Nanobody substitutions against a PC4-domain protein

The starting design is a 115-residue nanobody (VHH) modelled against a transcriptional coactivator p15 (PC4) C-terminal domain-containing protein from unclassified Elusimicrobiota. All structures and outcomes are computed rather than measured, so every verdict on binding is a prediction from a modelled interface.

Target sequence: MNSTLVDKVVKNKLEEIWVSALRNNLVDIRIYFYFPNQPEPKPTKKGIWISFKHIPKLIQAFEKLIANPEALVDVELKSDKKSQLRTYSAKYDNKNLVHIRQFYLKAGEFAPGRGIAFPLDVLPRMIEALKKAAPLDGKV

Starting nanobody: QVQLQESGGGLVQAGGSLRLSCAASGSISGVIAWTWYRQAPGKQREWVATMAADGDTYYASSVEGRFTLSRDNAKNTVYLQMNSLKPEDTAVYYCNLILTSGSYWGQGTQVTVSS

Modelled complex:
């Protein structure tokens, strides 16, 4: 196993966000879902790998949203010719959600791909989880 | 109090499609998830699919790739699009709405898939 579980963040009664340190200086941030009749939640396709080097920008964006929930935050963590990794806020059903998401070039426009989303009230716990992960850079 | 009404069930041939609806009446707040279950005669109720409040969806392995959840926020309604139906999908389908305040069930809608 080439991963170290760092923290589990409750998203709601059915979902957790697990933060794990991976080899090659990556962090896995992934939704785990409580399927019926299972004692433990299982990983889902809803997740993202990010470089440890992006953690400071991620935390900074999250802190802006804690300080002002209505701020328009959209931070490009990484980009190349065909893809962008972004963290941003967007409304869904009149609630602000925070995304960490890969975008891919499709037909001349960047379109959303894999990633996660969670409500703003999860941000303090996500910041804690990311701070716990940061010292593990290079140690998995 | 919240009331749920399922609709859209019926008789369909194998390979066909149906779209189920689950409409909530009353004021809903604190939505955690919309969930579909089904129960065939003589069997235990089986989880089918869940849509979390933020739109994330999850499916039982028996229906993944064939069933799709969607939502109309203005109508407080969740839909279950069921494609490539099989006789094994025959059941009463129940909608379950999970709120921070409690959990609510509809009365169910019958889906019958003939060979």
């Amino acid at each position: 196993m080439n991963s170290t579980l760092v923290d589990k963040v409750v998203k709601n009664k059915l979902e957790e966000i697990w933060v794990s340190a991976l080899r090659n200086n990556l962090v896995d941030i992934r939704i785990y879902f409580y399927f019926p009749n299972q004692p433990e939640p299982k990983p889902t396709k809803k997740g993202i790998w990010i470089s440890f080097k992006h953690i400071p920008k991620l935390i900074q964006a999250f802190e802006k949203l804690i300080a002002n929930p209505e701020a328009l935050v959209d931070v490009e963590l990484k980009s190349d010719k065909k893809s962008q990794l972004r963290t941003y806020s967007a409304k869904y059903d009149n609630k602000n959600l925070v995304h960490i998401r890969q975008f891919y070039l499709k037909a001349g426009e960047f379109a959303p791909g894999r990633g996660i989303a969670f409500p703003l009230d999860v941000l303090p716990r996500m910041i804690e989880a990311l701070k716990k992960a940061a010292p593990l850079d290079g140690k998995v | 109090q919240v009331q749920l009404q399922e609709s859209g069930g019926g008789l369909v041939q194998a390979g066909g499609s149906l779209r189920l609806s689950c409409a909530a009446s009353g004021s809903i707040s604190g939505v955690i998830a919309w969930t579909w279950y089904r129960q065939a005669p003589g069997k235990q109720r089986e989880w089918v699919a869940t849509m979390a409040a933020d739109g994330d969806t999850y499916y039982a392995s028996s229906v993944e790739g064939r069933f799709t959840l969607s939502r109309d926020n203005a109508k407080n309604t969740v839909y279950l699009q069921m494609n490539s139906l099989k006789p094994e999908d025959t059941a009463v389908y129940y909608c379950n709405l999970i709120l921070t305040s409690g959990s609510y069930w509809g009365q169910g809608t019958q889906v019958t898939v003939s060979s």

Numbering runs sequentially along each chain, without an antibody scheme. The nanobody sits mainly on its CDR2. Its Asp54 and Asp56 form salt bridges with target Lys11, although both lie near the like-charged target Glu15. Its Tyr58 hydrogen-bonds to that glutamate and rests against target Phe33, Thr44 and Lys46.

Around this centre, binder Trp47 covers target Phe33, Phe35 and Pro36, and binder Thr50 also meets Phe33. Binder Ile32 in CDR1 leans on target Asn12 and Lys13, while framework Arg71 and Asn73 reach target Asp93. Each mutant is made from and compared with the reference, the best design so far.

1. Ala33Lys (CDR1), Thr57Lys (CDR2) and Ile98Glu (CDR3) together score above the starting design. Lys33 lies against target Leu14, which alanine only grazed. Lys57 turns a marginal contact with target Lys46 into a backbone hydrogen bond. Position 98 trades a faint contact with target Leu14 for one with Lys13, whose charge complements glutamate. No one substitution can take the credit, and all three enter the reference.

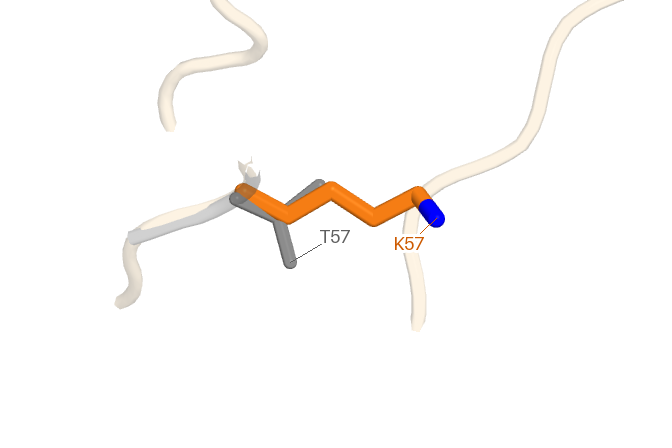
Thr57Lys, with the old side chain gray and the new one orange; target residues, blue in these close-ups, are too distant to be drawn here. Dashes in these pictures mark polar contacts in a single prediction; the text goes by what most predictions agree on, which may be fewer bonds.

2. With Asp54Ser, Gly55Pro and Tyr58His, all in CDR2, predicted affinity falls sharply. No reliable pose emerges. Serine removes a charge paired with target Lys11, proline constrains the backbone near target Tyr92, and histidine shortens the ring that reached target Glu15. Any of these could be responsible.

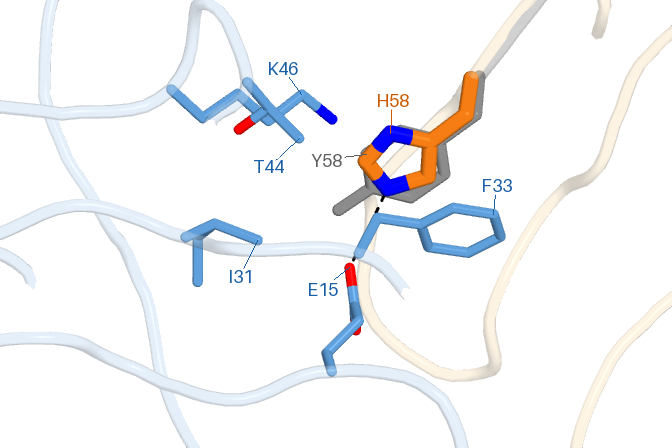
Tyr58His with target Glu15, Ile31, Phe33, Thr44 and Lys46.

3. Gly55Ser comes out far behind in the prediction. The glycine only brushes target Tyr92, yet the mutant cannot be placed with confidence, so lost contacts explain little. The turn between the binder's two aspartates may need glycine's backbone freedom or lack room for a side chain.

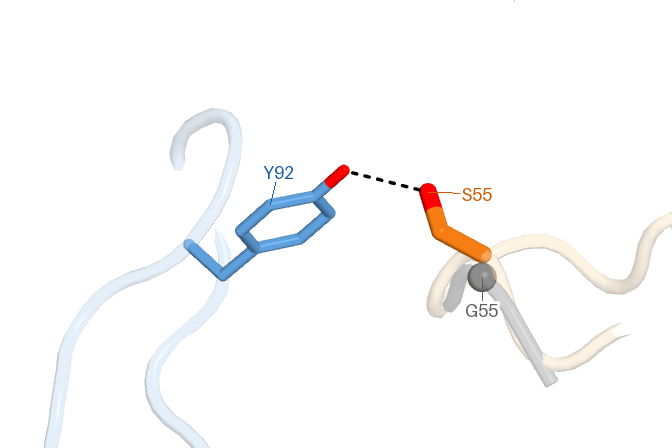
Gly55Ser beside target Tyr92.

4. Asp56Arg scores far below the reference. The aspartate pairs with target Lys11 and lies against target Lys46, whereas arginine yields no dependable pose. A long, positive side chain between these lysines probably costs more than it could gain from nearby target Glu15.

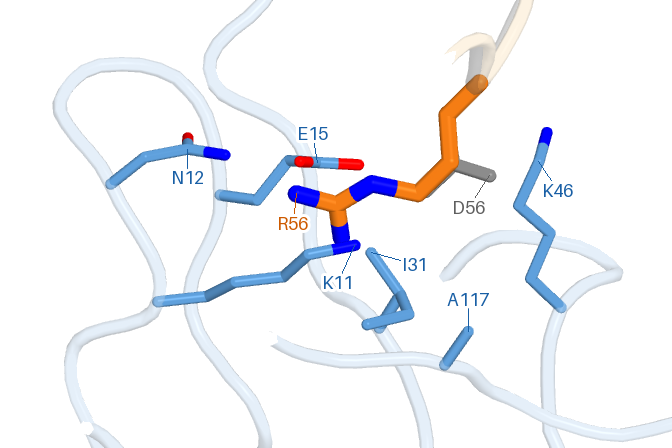
Asp56Arg laid onto the reference pose, with target residues including Lys11, Glu15 and Lys46.

5. Predicted affinity falls steeply for Tyr58Leu. The model no longer settles on a placement. Leucine is hydrophobic but has neither the flat ring that meets target Phe33 nor the hydroxyl to bond with target Glu15, and either loss could matter.

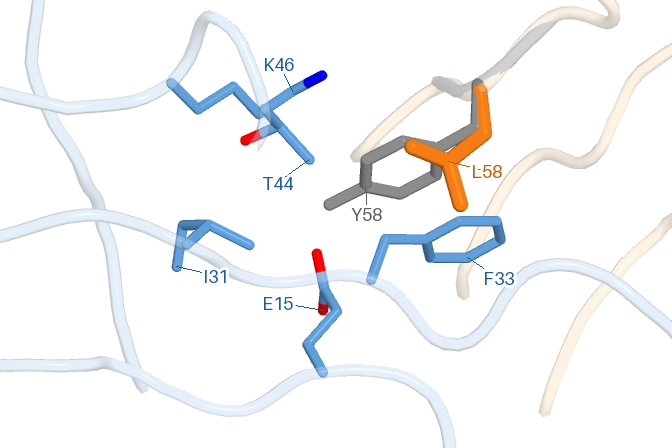
Tyr58Leu laid onto the reference pose, with target Glu15, Ile31, Phe33, Thr44 and Lys46.

6. Ile32His scores about level with the reference. Isoleucine rests against target Lys13, while histidine hardly reaches it. This CDR1 contact appears to contribute little, and Ile32 stays.

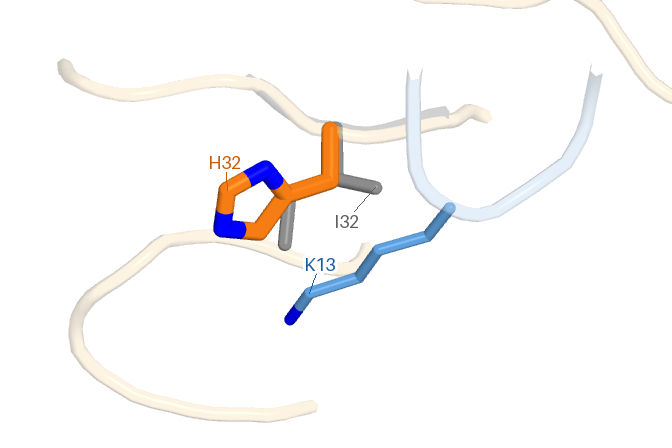
Ile32His beside target Lys13.

7. Tyr58Asp falls far behind in the prediction. Its pose is unresolved. Aspartate gives up the ring's broad contact with the target and would bring a negative charge toward target Glu15, the tyrosine's hydrogen-bond partner.

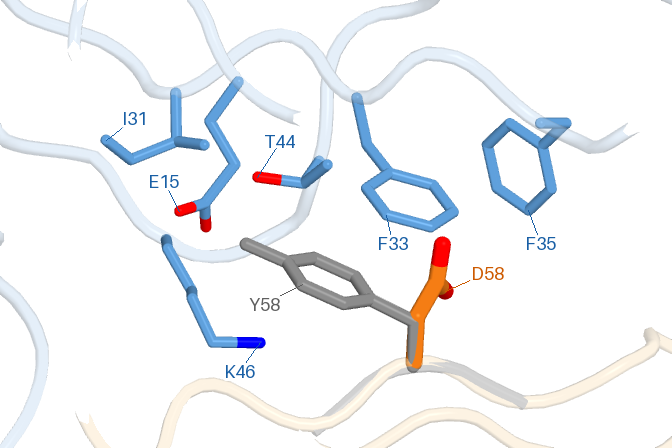
Tyr58Asp laid onto the reference pose, with target residues including Glu15, Phe33 and Lys46.

8. Asp54Asn brings a large fall in predicted affinity. No trustworthy complex is found. Asparagine keeps roughly the shape that fits against target Leu97, but cannot form the salt bridge with target Lys11. That attraction seems to outweigh any repulsion from target Glu15.

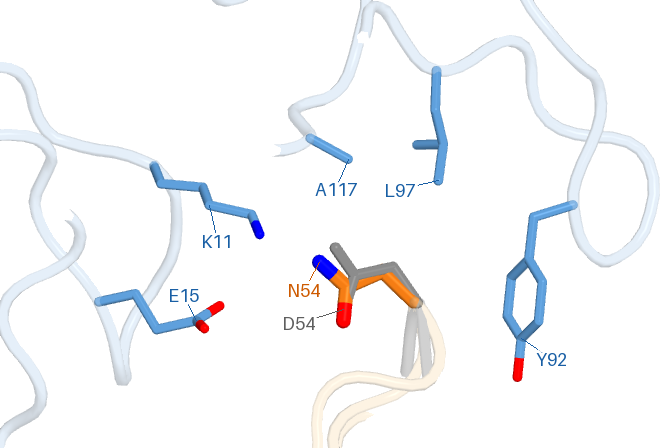
Asp54Asn laid onto the reference pose, with target Lys11, Glu15, Tyr92, Leu97 and Ala117.

9. Tyr58Val scores far below the reference. Its placement is uncertain. Short, branched valine is unlikely to span target Phe33, Thr44 and Lys46 as tyrosine does, and its side chain offers Glu15 no hydrogen bond.

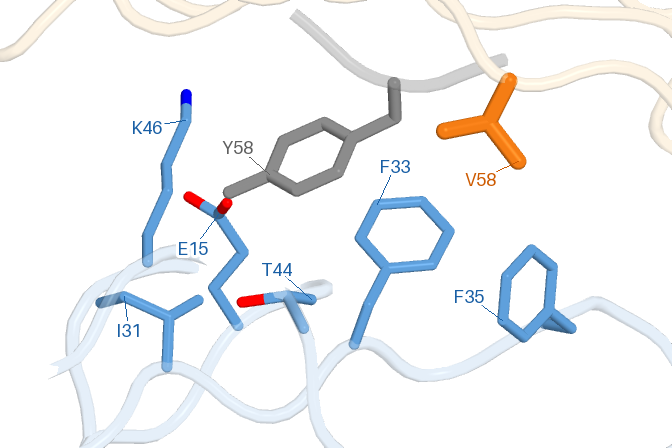
Tyr58Val with target Glu15, Ile31, Phe33, Phe35, Thr44 and Lys46.

10. Asp54Phe, Tyr58Ile and Glu98Lys together come out far behind in the prediction. They give no convincing pose. The first two remove polar links to target Lys11 and Glu15, and the third puts a positive charge near target Lys13. Their effects cannot be separated, though earlier losses at 54 and 58 suggest those two could suffice.

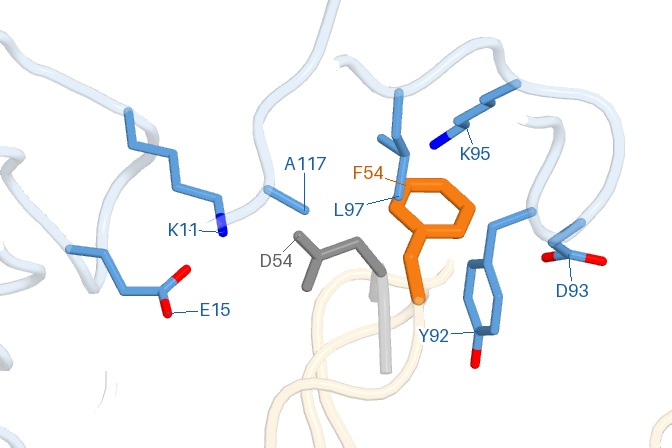
Asp54Phe laid onto the reference pose, with target residues including Lys11, Tyr92 and Leu97.

11. With Ala52Leu in CDR2, predicted affinity rises. Alanine only skims target Leu14 and Glu15, while leucine makes firm contact with Glu15. Filling this space apparently outweighs the accompanying loss of contact between binder Ile32 and target Lys13. Leu52 joins the reference.

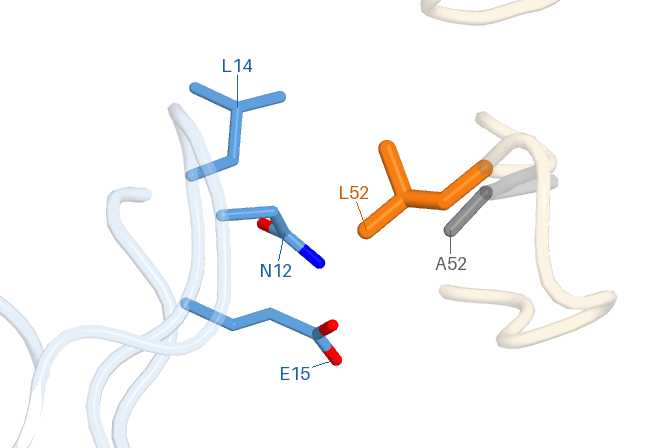
Ala52Leu with target Asn12, Leu14 and Glu15.

12. Lys33Ala, a return to the starting residue, scores above the reference. Most of the direct contact with target Leu14 goes, but binder Ile32 regains target Lys13 and binder Thr50 regains target Phe33. The smaller side chain may let its neighbours seat better, at least with Leu52 present. Ala33 is carried forward, showing that a member of a successful combination can be worth undoing.

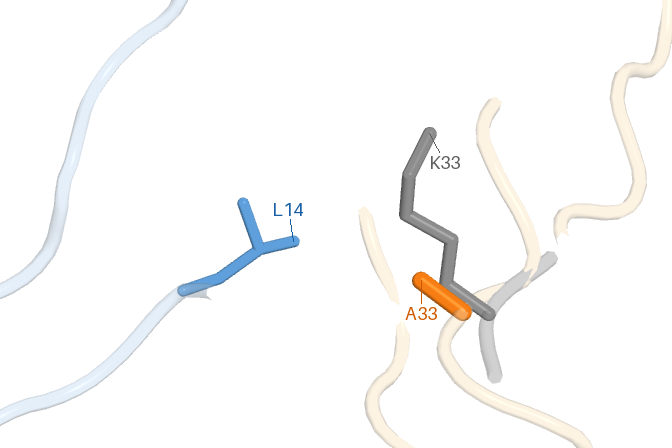
Lys33Ala beside target Leu14.

13. Predicted affinity falls far with Asp54Glu. Glutamate keeps the salt bridge to target Lys11 and remains near Glu15, but exchanges contact with target Leu97 for contact and a backbone hydrogen bond with Tyr92. Binder Asp56 gains a salt bridge to target Lys46 while losing its close fit against Glu15. Binder Lys57 loses its hydrogen bond to target Lys46, and Tyr58 its contact there. The extra methylene seems to displace CDR2, so charge alone is not enough.

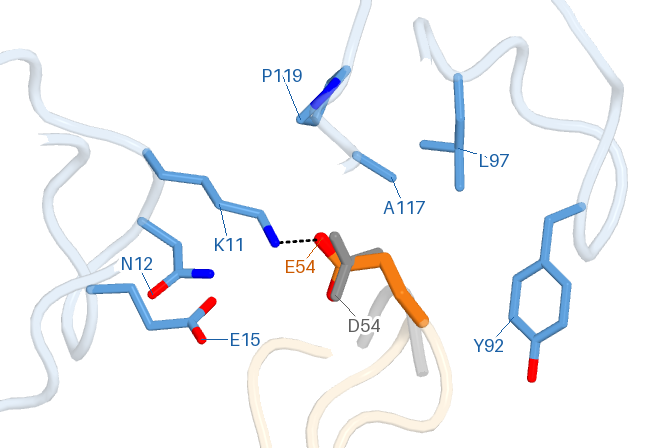
Asp54Glu with target residues including Lys11, Glu15, Tyr92 and Leu97.

14. Tyr58Phe comes out far behind in the prediction. Only the hydroxyl is removed, yet no credible pose remains. This points to the hydrogen bond with target Glu15 as a key feature, consistent with the losses seen for every other replacement at 58.

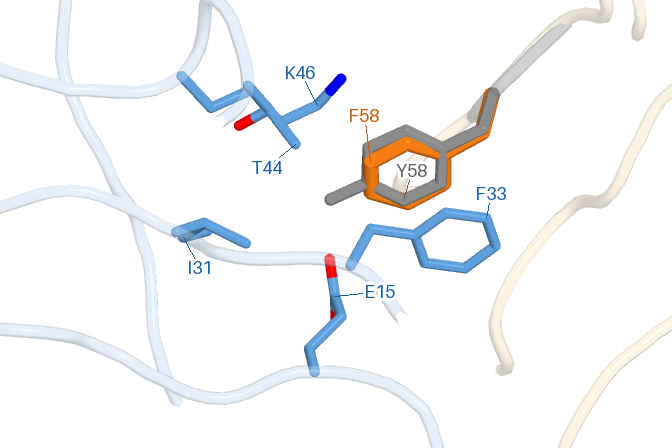
Tyr58Phe laid onto the reference pose, with target Glu15, Ile31, Phe33, Thr44 and Lys46.

15. Ala33Leu leaves predicted affinity essentially unchanged. Leucine settles against target Leu14, but binder Leu52 shifts from Leu14 to target Asn12, and binder Thr50 loses target Phe33. The gains and losses seem to cancel, and Ala33 stays.

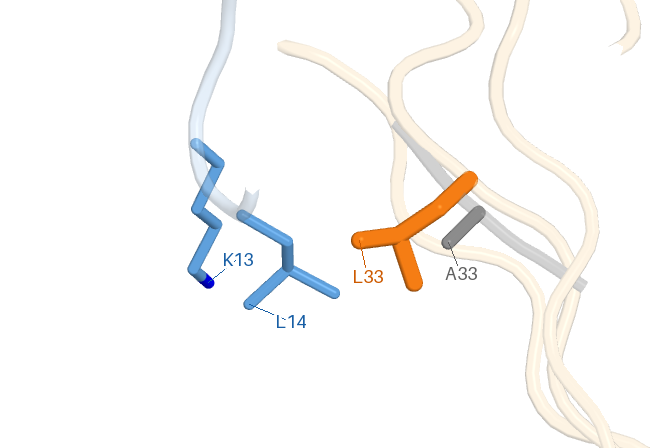
Ala33Leu with target Lys13 and Leu14.

The best design is mutant 12, which carries Ala52Leu, Thr57Lys and Ile98Glu and scores far above the start.

Final nanobody: QVQLQESGGGLVQAGGSLRLSCAASGSISGVIAWTWYRQAPGKQREWVATMLADGDKYYASSVEGRFTLSRDNAKNTVYLQMNSLKPEDTAVYYCNLELTSGSYWGQGTQVTVSS

Its interface is modelled with confidence. Binder Leu52 lies against target Leu14 and Glu15, Lys57 keeps its backbone bond to target Lys46, and Glu98 forms a salt bridge with target Lys13. Binder Arg71 also hydrogen-bonds to target Tyr92, and Asn73 to target Asp93.

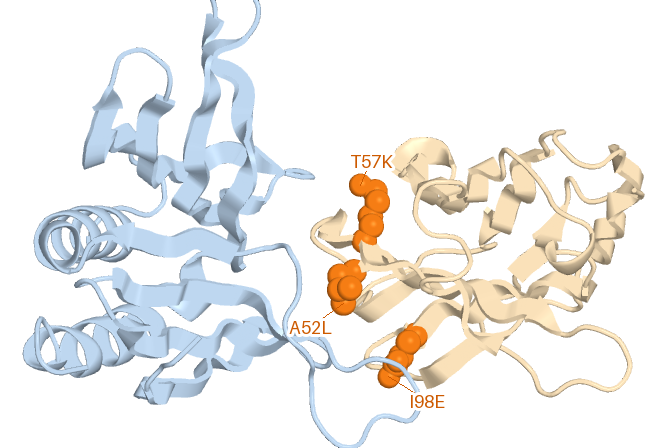
The final complex, with the target pale blue, the binder pale orange and side chains that differ from the start as orange spheres.

For this target, the predictions favor a precisely fitted CDR2. That means aspartates at binder positions 54 and 56 facing target Lys11, glycine between them, and tyrosine at 58 supplying both a ring for target Phe33 and a hydroxyl for target Glu15. Leucine is preferred to alanine at 52. Binder Lys57 and Glu98 are compatible, though their separate value is unknown, and the framework contacts from Trp47, Arg71 and Asn73 persist but are untested.

CDR1 is more forgiving: position 32 accepts histidine, and 33 accepts alanine or leucine, with lysine less favored. The predictions argue against neutralizing or lengthening Asp54, reversing the charge at 56, adding a side chain at 55, or replacing Tyr58, even with phenylalanine.